Engineer: The target is a HicA family toxin from Rubrivivax gelatinosus: MSRHHTTLIRALFHDPPPHNLHWRDVEALLRHVGTSIEPISGARLRVTLNRAEDILHRPHGDEVDSQSVLHVRAFLGRAGVTPAAFEGTGDAAG

The starting binder is a nanobody: QVQLVESGGGLVQAGGSLRLSCAASGSISSFFRVGWYRQAPGKQRELVAAIFAGGNTDYADSVKGRFTLSRDNAKNTVYLQMNSLKPEDTAVYYCNVAYGRNYWGQGTQVTVSS

Where do they meet?

Analyst: All structures and outcomes here are computed predictions, untested by experiment. The site spans target H32 to G34, L49 and N50, and the helices and loops from R78 to G90. All three binder CDR loops contribute, while framework Y37 and W104 rest on target T89. Numbering is sequential, not an antibody scheme, and "the parent" means the best design so far.

Engineer: Binder R33 hydrogen-bonds to target A85's backbone, and R101 grazes target T82, A84 and A85. Is R33→L with R101→P affinity-enhancing, affinity-reducing or neutral?

Analyst: Sharply affinity-reducing, as predicted, with no reliable pose. Leucine cannot make that bond, and proline may distort CDR3.

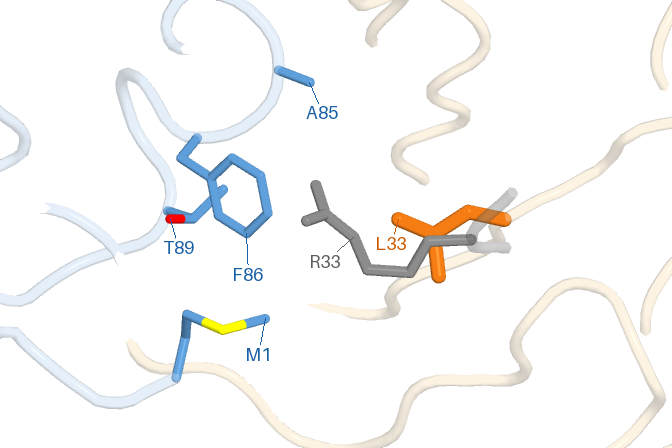
R33→L overlaid on the parent's pose near target A85, with the old side chain gray, the new orange and target residues blue. These views use one predicted model apiece and draw its polar contacts as dashes; the discussion ignores those that don't recur across predictions.

Engineer: Binder S29 brushes target N50, and A53 packs against it. True or false: S29→R with A53→S would outperform the parent.

Analyst: False, it is predicted to underperform badly. R29 sits near target R51, suggesting charge repulsion, and the more polar S53 makes only glancing contacts.

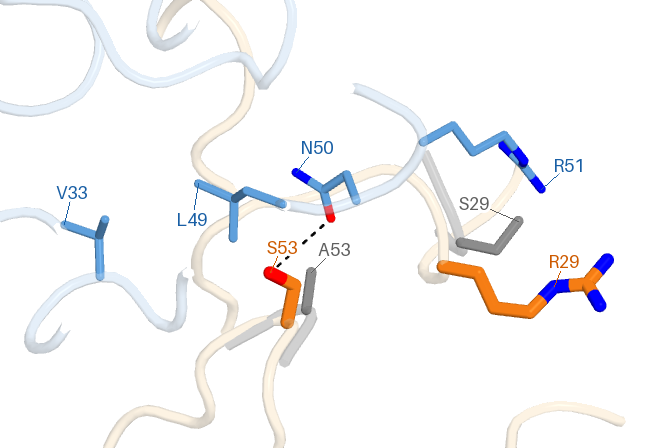
A53→S and S29→R beside target L49, N50 and R51.

Engineer: Binder N56 skims target R31, H32 and G34, while R101 grazes the target around A84. Does N56→H with R101→F bind more strongly?

Analyst: No, it is modelled as far weaker. H56 packs against target H32 and F101 against target A93, so the contacts leave the loss unexplained.

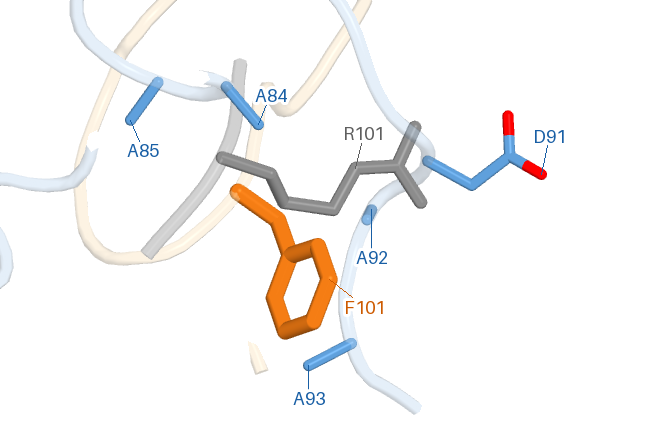
R101→F with target A84, A85 and A93.

Engineer: Binder R33 bonds to target A85, while Y99 bonds to target R78's backbone and covers A79 and G80. Classify R33→V with Y99→V.

Analyst: Strongly affinity-reducing in the prediction. No dependable pose emerges, plausibly because valines supply neither the reach nor the side-chain hydrogen bonds.

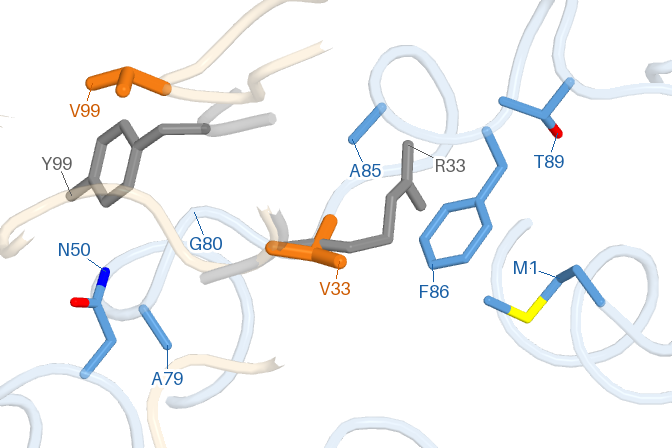
Y99→V and R33→V on the parent's pose, near target A79, G80 and A85.

Engineer: Binder S30's backbone bonds to target N50, and Y99 bonds to target R78. True or false: S30→K with Y99→F would beat the parent.

Analyst: True, it is predicted to bind better and becomes the parent. K30 keeps the backbone bond. F99 loses its hydrogen bond but still covers target A79 and G80, so the hydroxyl seems dispensable. The contacts don't explain the gain.

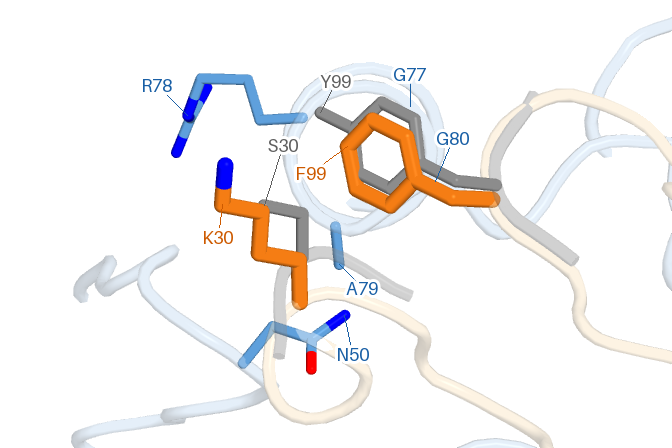
Y99→F and S30→K beside target N50, R78, A79 and G80.

Engineer: Binder F31 brushes target N50, and F32 nestles against target G80, V81, A85 and F86. Is F31→L with F32→P a stronger binder?

Analyst: No, far weaker by prediction, without a trustworthy pose. Proline removes a central aromatic ring and may bend CDR1.

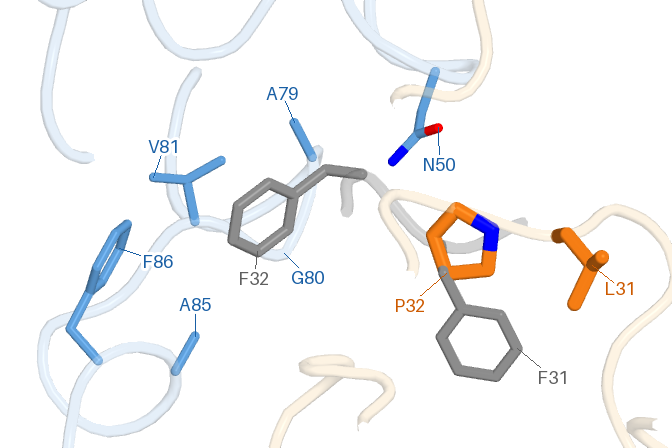
F32→P and F31→L on the parent's pose, near target N50, V81 and F86.

Engineer: Binder F31 grazes target N50, and F99 covers target A79 and G80. How would you classify F31→P with F99→V?

Analyst: As heavily reducing predicted affinity, with no convincing pose. Proline may strain the loop, and valine probably covers less than a ring does.

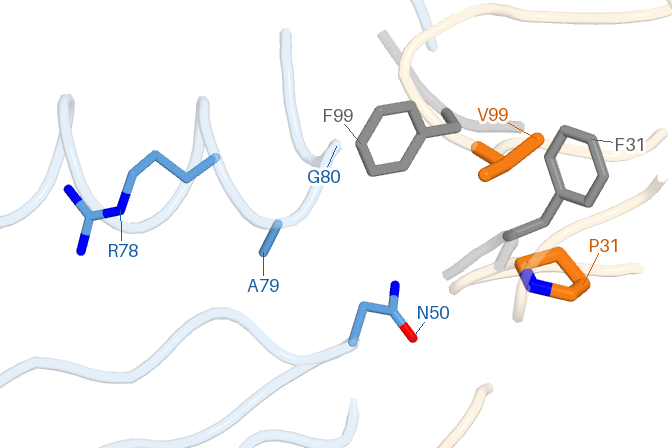
F99→V and F31→P with target N50, A79 and G80.

Engineer: Binder S29 and K30 meet target N50, and F32 occupies the patch around target V81. True or false: S29→A, K30→Y and F32→W together would outperform the parent.

Analyst: True in the prediction, and this mutant becomes the parent. W32 also reaches target V33 and L49 and hydrogen-bonds to G80's backbone. Y30 keeps its backbone bond and both packs against and bonds to target R51, A29 stays peripheral, and binder F52 gains target H32. Tryptophan's larger ring and NH donor plausibly suit this nonpolar patch with its available carbonyl, though no mutation is isolated.

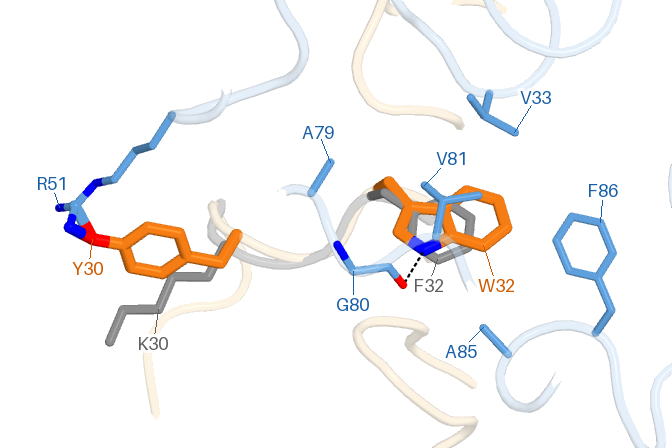
F32→W and K30→Y among target V33, R51, G80 and F86.

Engineer: Binder Y30 engages target N50 and R51, and F52 lies against target M1, H32 and V33. Is Y30→H with F52→M stronger?

Analyst: Yes, it is predicted to be stronger, and both mutations carry forward. H30 keeps only the backbone bond to target N50, and M52 makes light contact, but binder A53 now packs against target G34 and L49. Smaller side chains may let CDR2 settle closer.

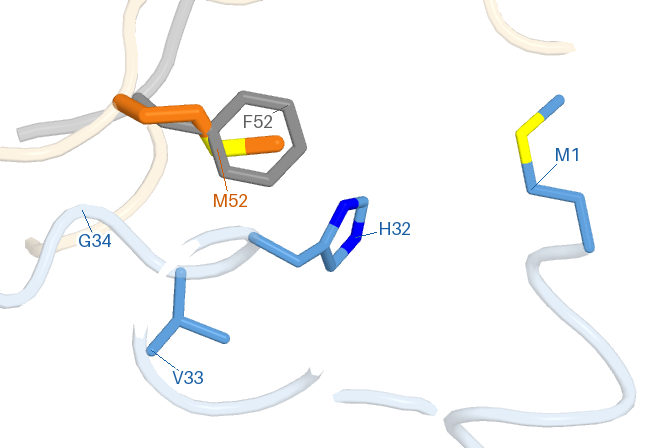
F52→M beside target M1, H32, V33 and G34.

Engineer: Binder R33 still bonds to target A85, which R101 only skims. Classify R33→L with R101→A.

Analyst: Severely affinity-reducing, as modelled, and the pose is uncertain. This happens without proline too, which points toward losing R33, although both leucine mutants also remove R101.

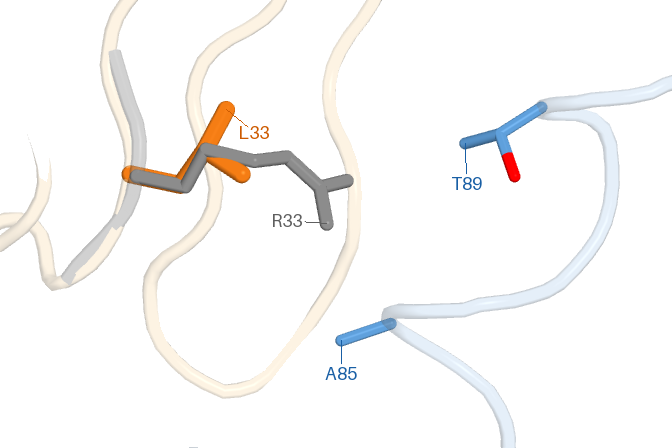
R33→L on the parent's pose, near target A85 and T89.

Engineer: Binder A53 sits against target G34 and L49, and F99 against target A79 and G80. True or false: A53→L with F99→W would bind better.

Analyst: False, it is expected to bind far worse. Yet L53 packs against target L49 and N50, W99 adds a bond to target A79's backbone, and binder M52 and N56 gain contacts. Crowding is possible, but the contacts don't account for the drop.

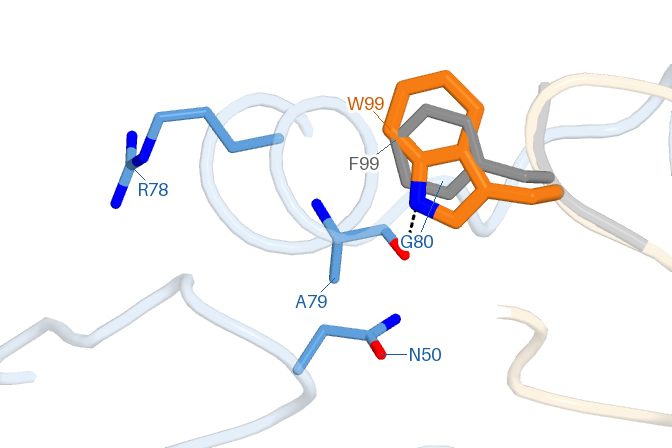
F99→W beside target R78, A79 and G80.

Engineer: Binder F31 brushes target N50, G100's backbone bonds to target G80 and T82, and N102 bonds to the backbones of target A85 and E87. Is the F31→W, G100→I, N102→G mutant stronger?

Analyst: No, its computed binding is much weaker, with no settled pose. Glycine removes N102's bonding amide, and branched isoleucine may disrupt the backbone pairing.

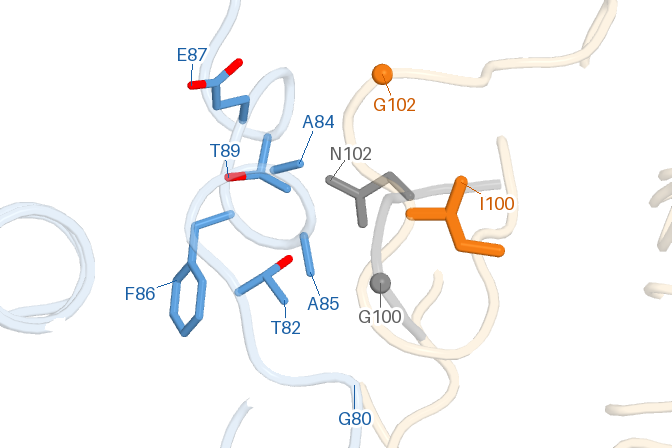
G100→I and N102→G on the parent's pose, near target G80, T82, A85 and E87.

Engineer: Binder F31 and G54 lightly touch target N50 and G34 respectively, and F99 covers target A79 and G80. Classify F31→L, G54→M and F99→W together.

Analyst: Predicted affinity falls steeply, and no reliable pose appears. Added bulk may fit poorly, or F31 may be needed to shape CDR1.

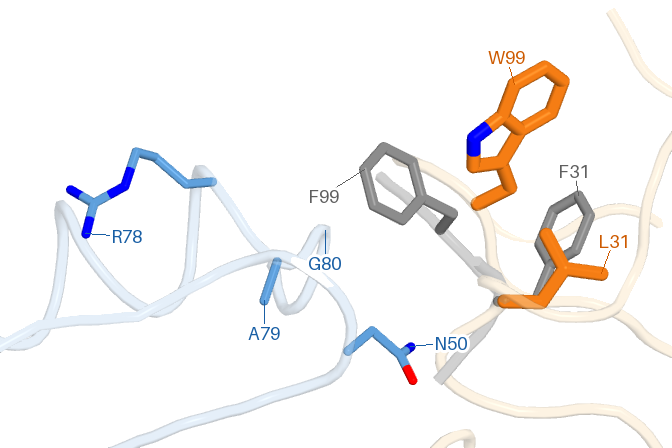
F99→W and F31→L on the parent's pose, near target N50, A79 and G80.

Engineer: Binder G54 skims target G34, and G100 bonds to target G80 and T82. True or false: G54→A with G100→S would outperform the parent.

Analyst: False, the two roughly tie in the prediction, so the parent stays. S100 keeps both backbone bonds, suggesting room for a small side chain. A54 packs against target G34, and binder M52 and N56 gain contacts around target H32, without net benefit.

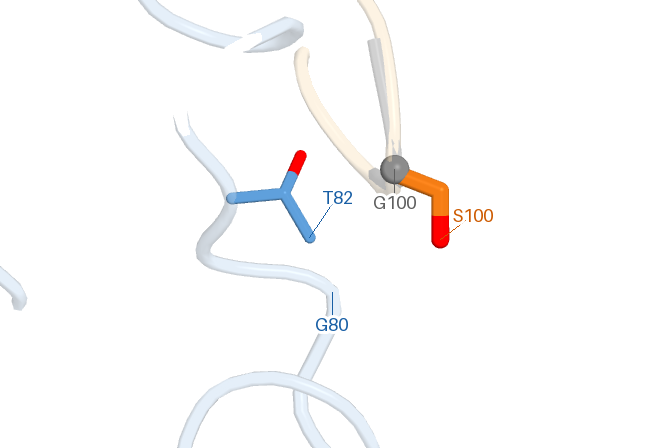
G100→S with target G80 and T82.

Engineer: Binder F31 grazes target N50, and A53 rests on target G34 and L49. Does F31→I with A53→D strengthen binding?

Analyst: No, predicted binding is far weaker and the pose unresolved. Burying aspartate's charge beside a leucine is probably costly, though losing F31 may contribute.

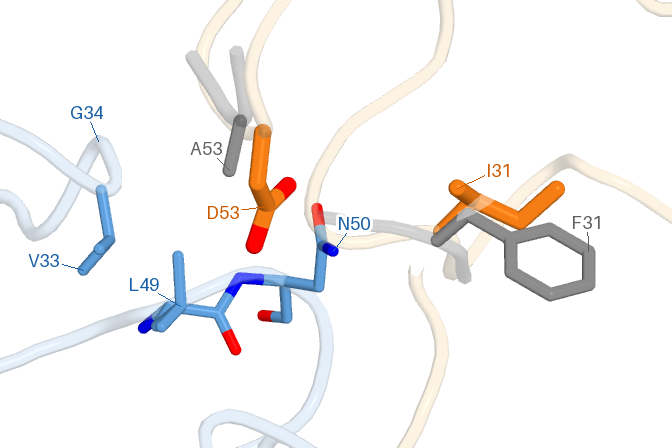
A53→D and F31→I on the parent's pose, near target G34, L49 and N50.

Engineer: Binder W32 fills the nonpolar patch and bonds to target G80, while F99 covers target A79 and G80. Classify W32→F with F99→L.

Analyst: Greatly affinity-reducing, as computed. F32 keeps the packing but lacks the hydrogen bond, L99 loses target A79, and binder A53 loses target L49. Both the tryptophan NH and the flat ring at 99 may matter.

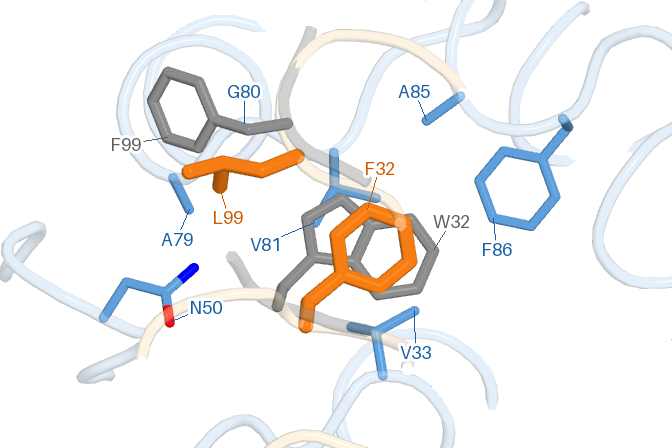
W32→F and F99→L among target V33, A79, G80 and F86.

Engineer: Binder R33 bonds to target A85, G100 to target G80 and T82, and N102 to target A85 and E87. True or false: R33→K, G100→S and N102→D together would beat the parent.

Analyst: False, the mutant is predicted to fall far short. S100 keeps its bonds, but K33 loses its own. D102 trades its two for a backbone bond with target A84, and binder W32 and A53 lose some packing. Aspartate's side chain cannot donate to carbonyls, and lysine probably lacks arginine's reach.

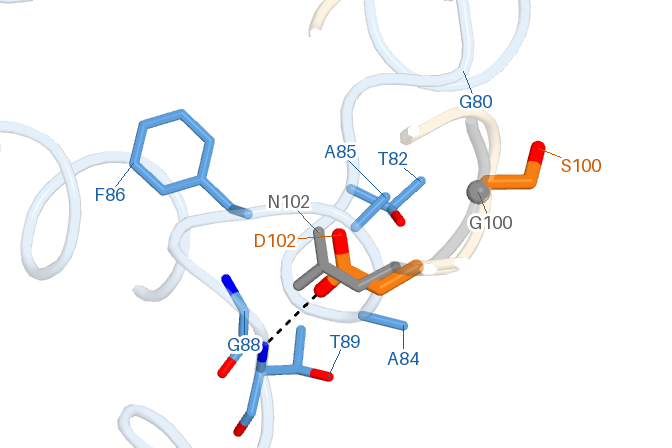
N102→D and G100→S beside target G80, T82, A84 and A85.

Engineer: Binder W32 spans target V33, G80, V81, A85 and F86, while A98 and R101 graze target A85. Is the W32→I, A98→F, R101→V mutant stronger?

Analyst: No, it is modelled as much weaker, with no credible pose. Isoleucine probably underfills the patch, and F98 may crowd it.

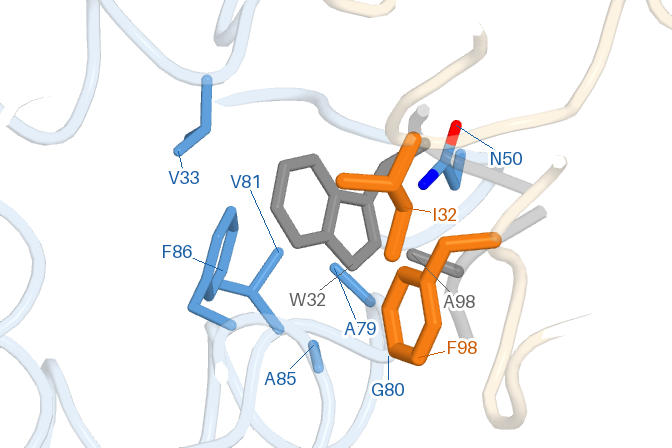
W32→I and A98→F with target V33, G80, V81 and A85.

Engineer: Which design is best overall?

Analyst: The one carrying S29→A, S30→H, F32→W, F52→M and Y99→F, predicted to bind far better than the start: QVQLVESGGGLVQAGGSLRLSCAASGSIAHFWRVGWYRQAPGKQRELVAAIMAGGNTDYADSVKGRFTLSRDNAKNTVYLQMNSLKPEDTAVYYCNVAFGRNYWGQGTQVTVSS

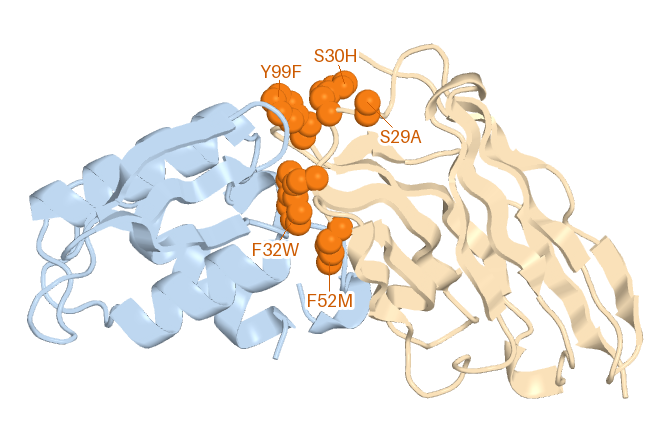
The final complex, with the target pale blue, the binder pale orange and side chains changed from the start as orange spheres.

Engineer: What does this target want from a binder?

Analyst: The predictions favor covering its nonpolar patch while hydrogen-bonding to its exposed backbone. On the binder, that means tryptophan at 32, phenylalanine at 99, the donors R33 and N102, alanine at 53, and glycine or perhaps serine at 100. Position 30 bonds through its backbone and accepts varied side chains. Framework Y37 and W104 cover target T89, and binder R45 bonds to target G88.

They disfavor prolines at the loop positions tried, aliphatic replacements at 32, 33 or 99, tryptophan at 99, and bulky or polar residues at 53. Every mutant replacing F31 or R101 also fares poorly, despite their light contacts. Because the mutations always come in groups, each of these preferences remains an inference.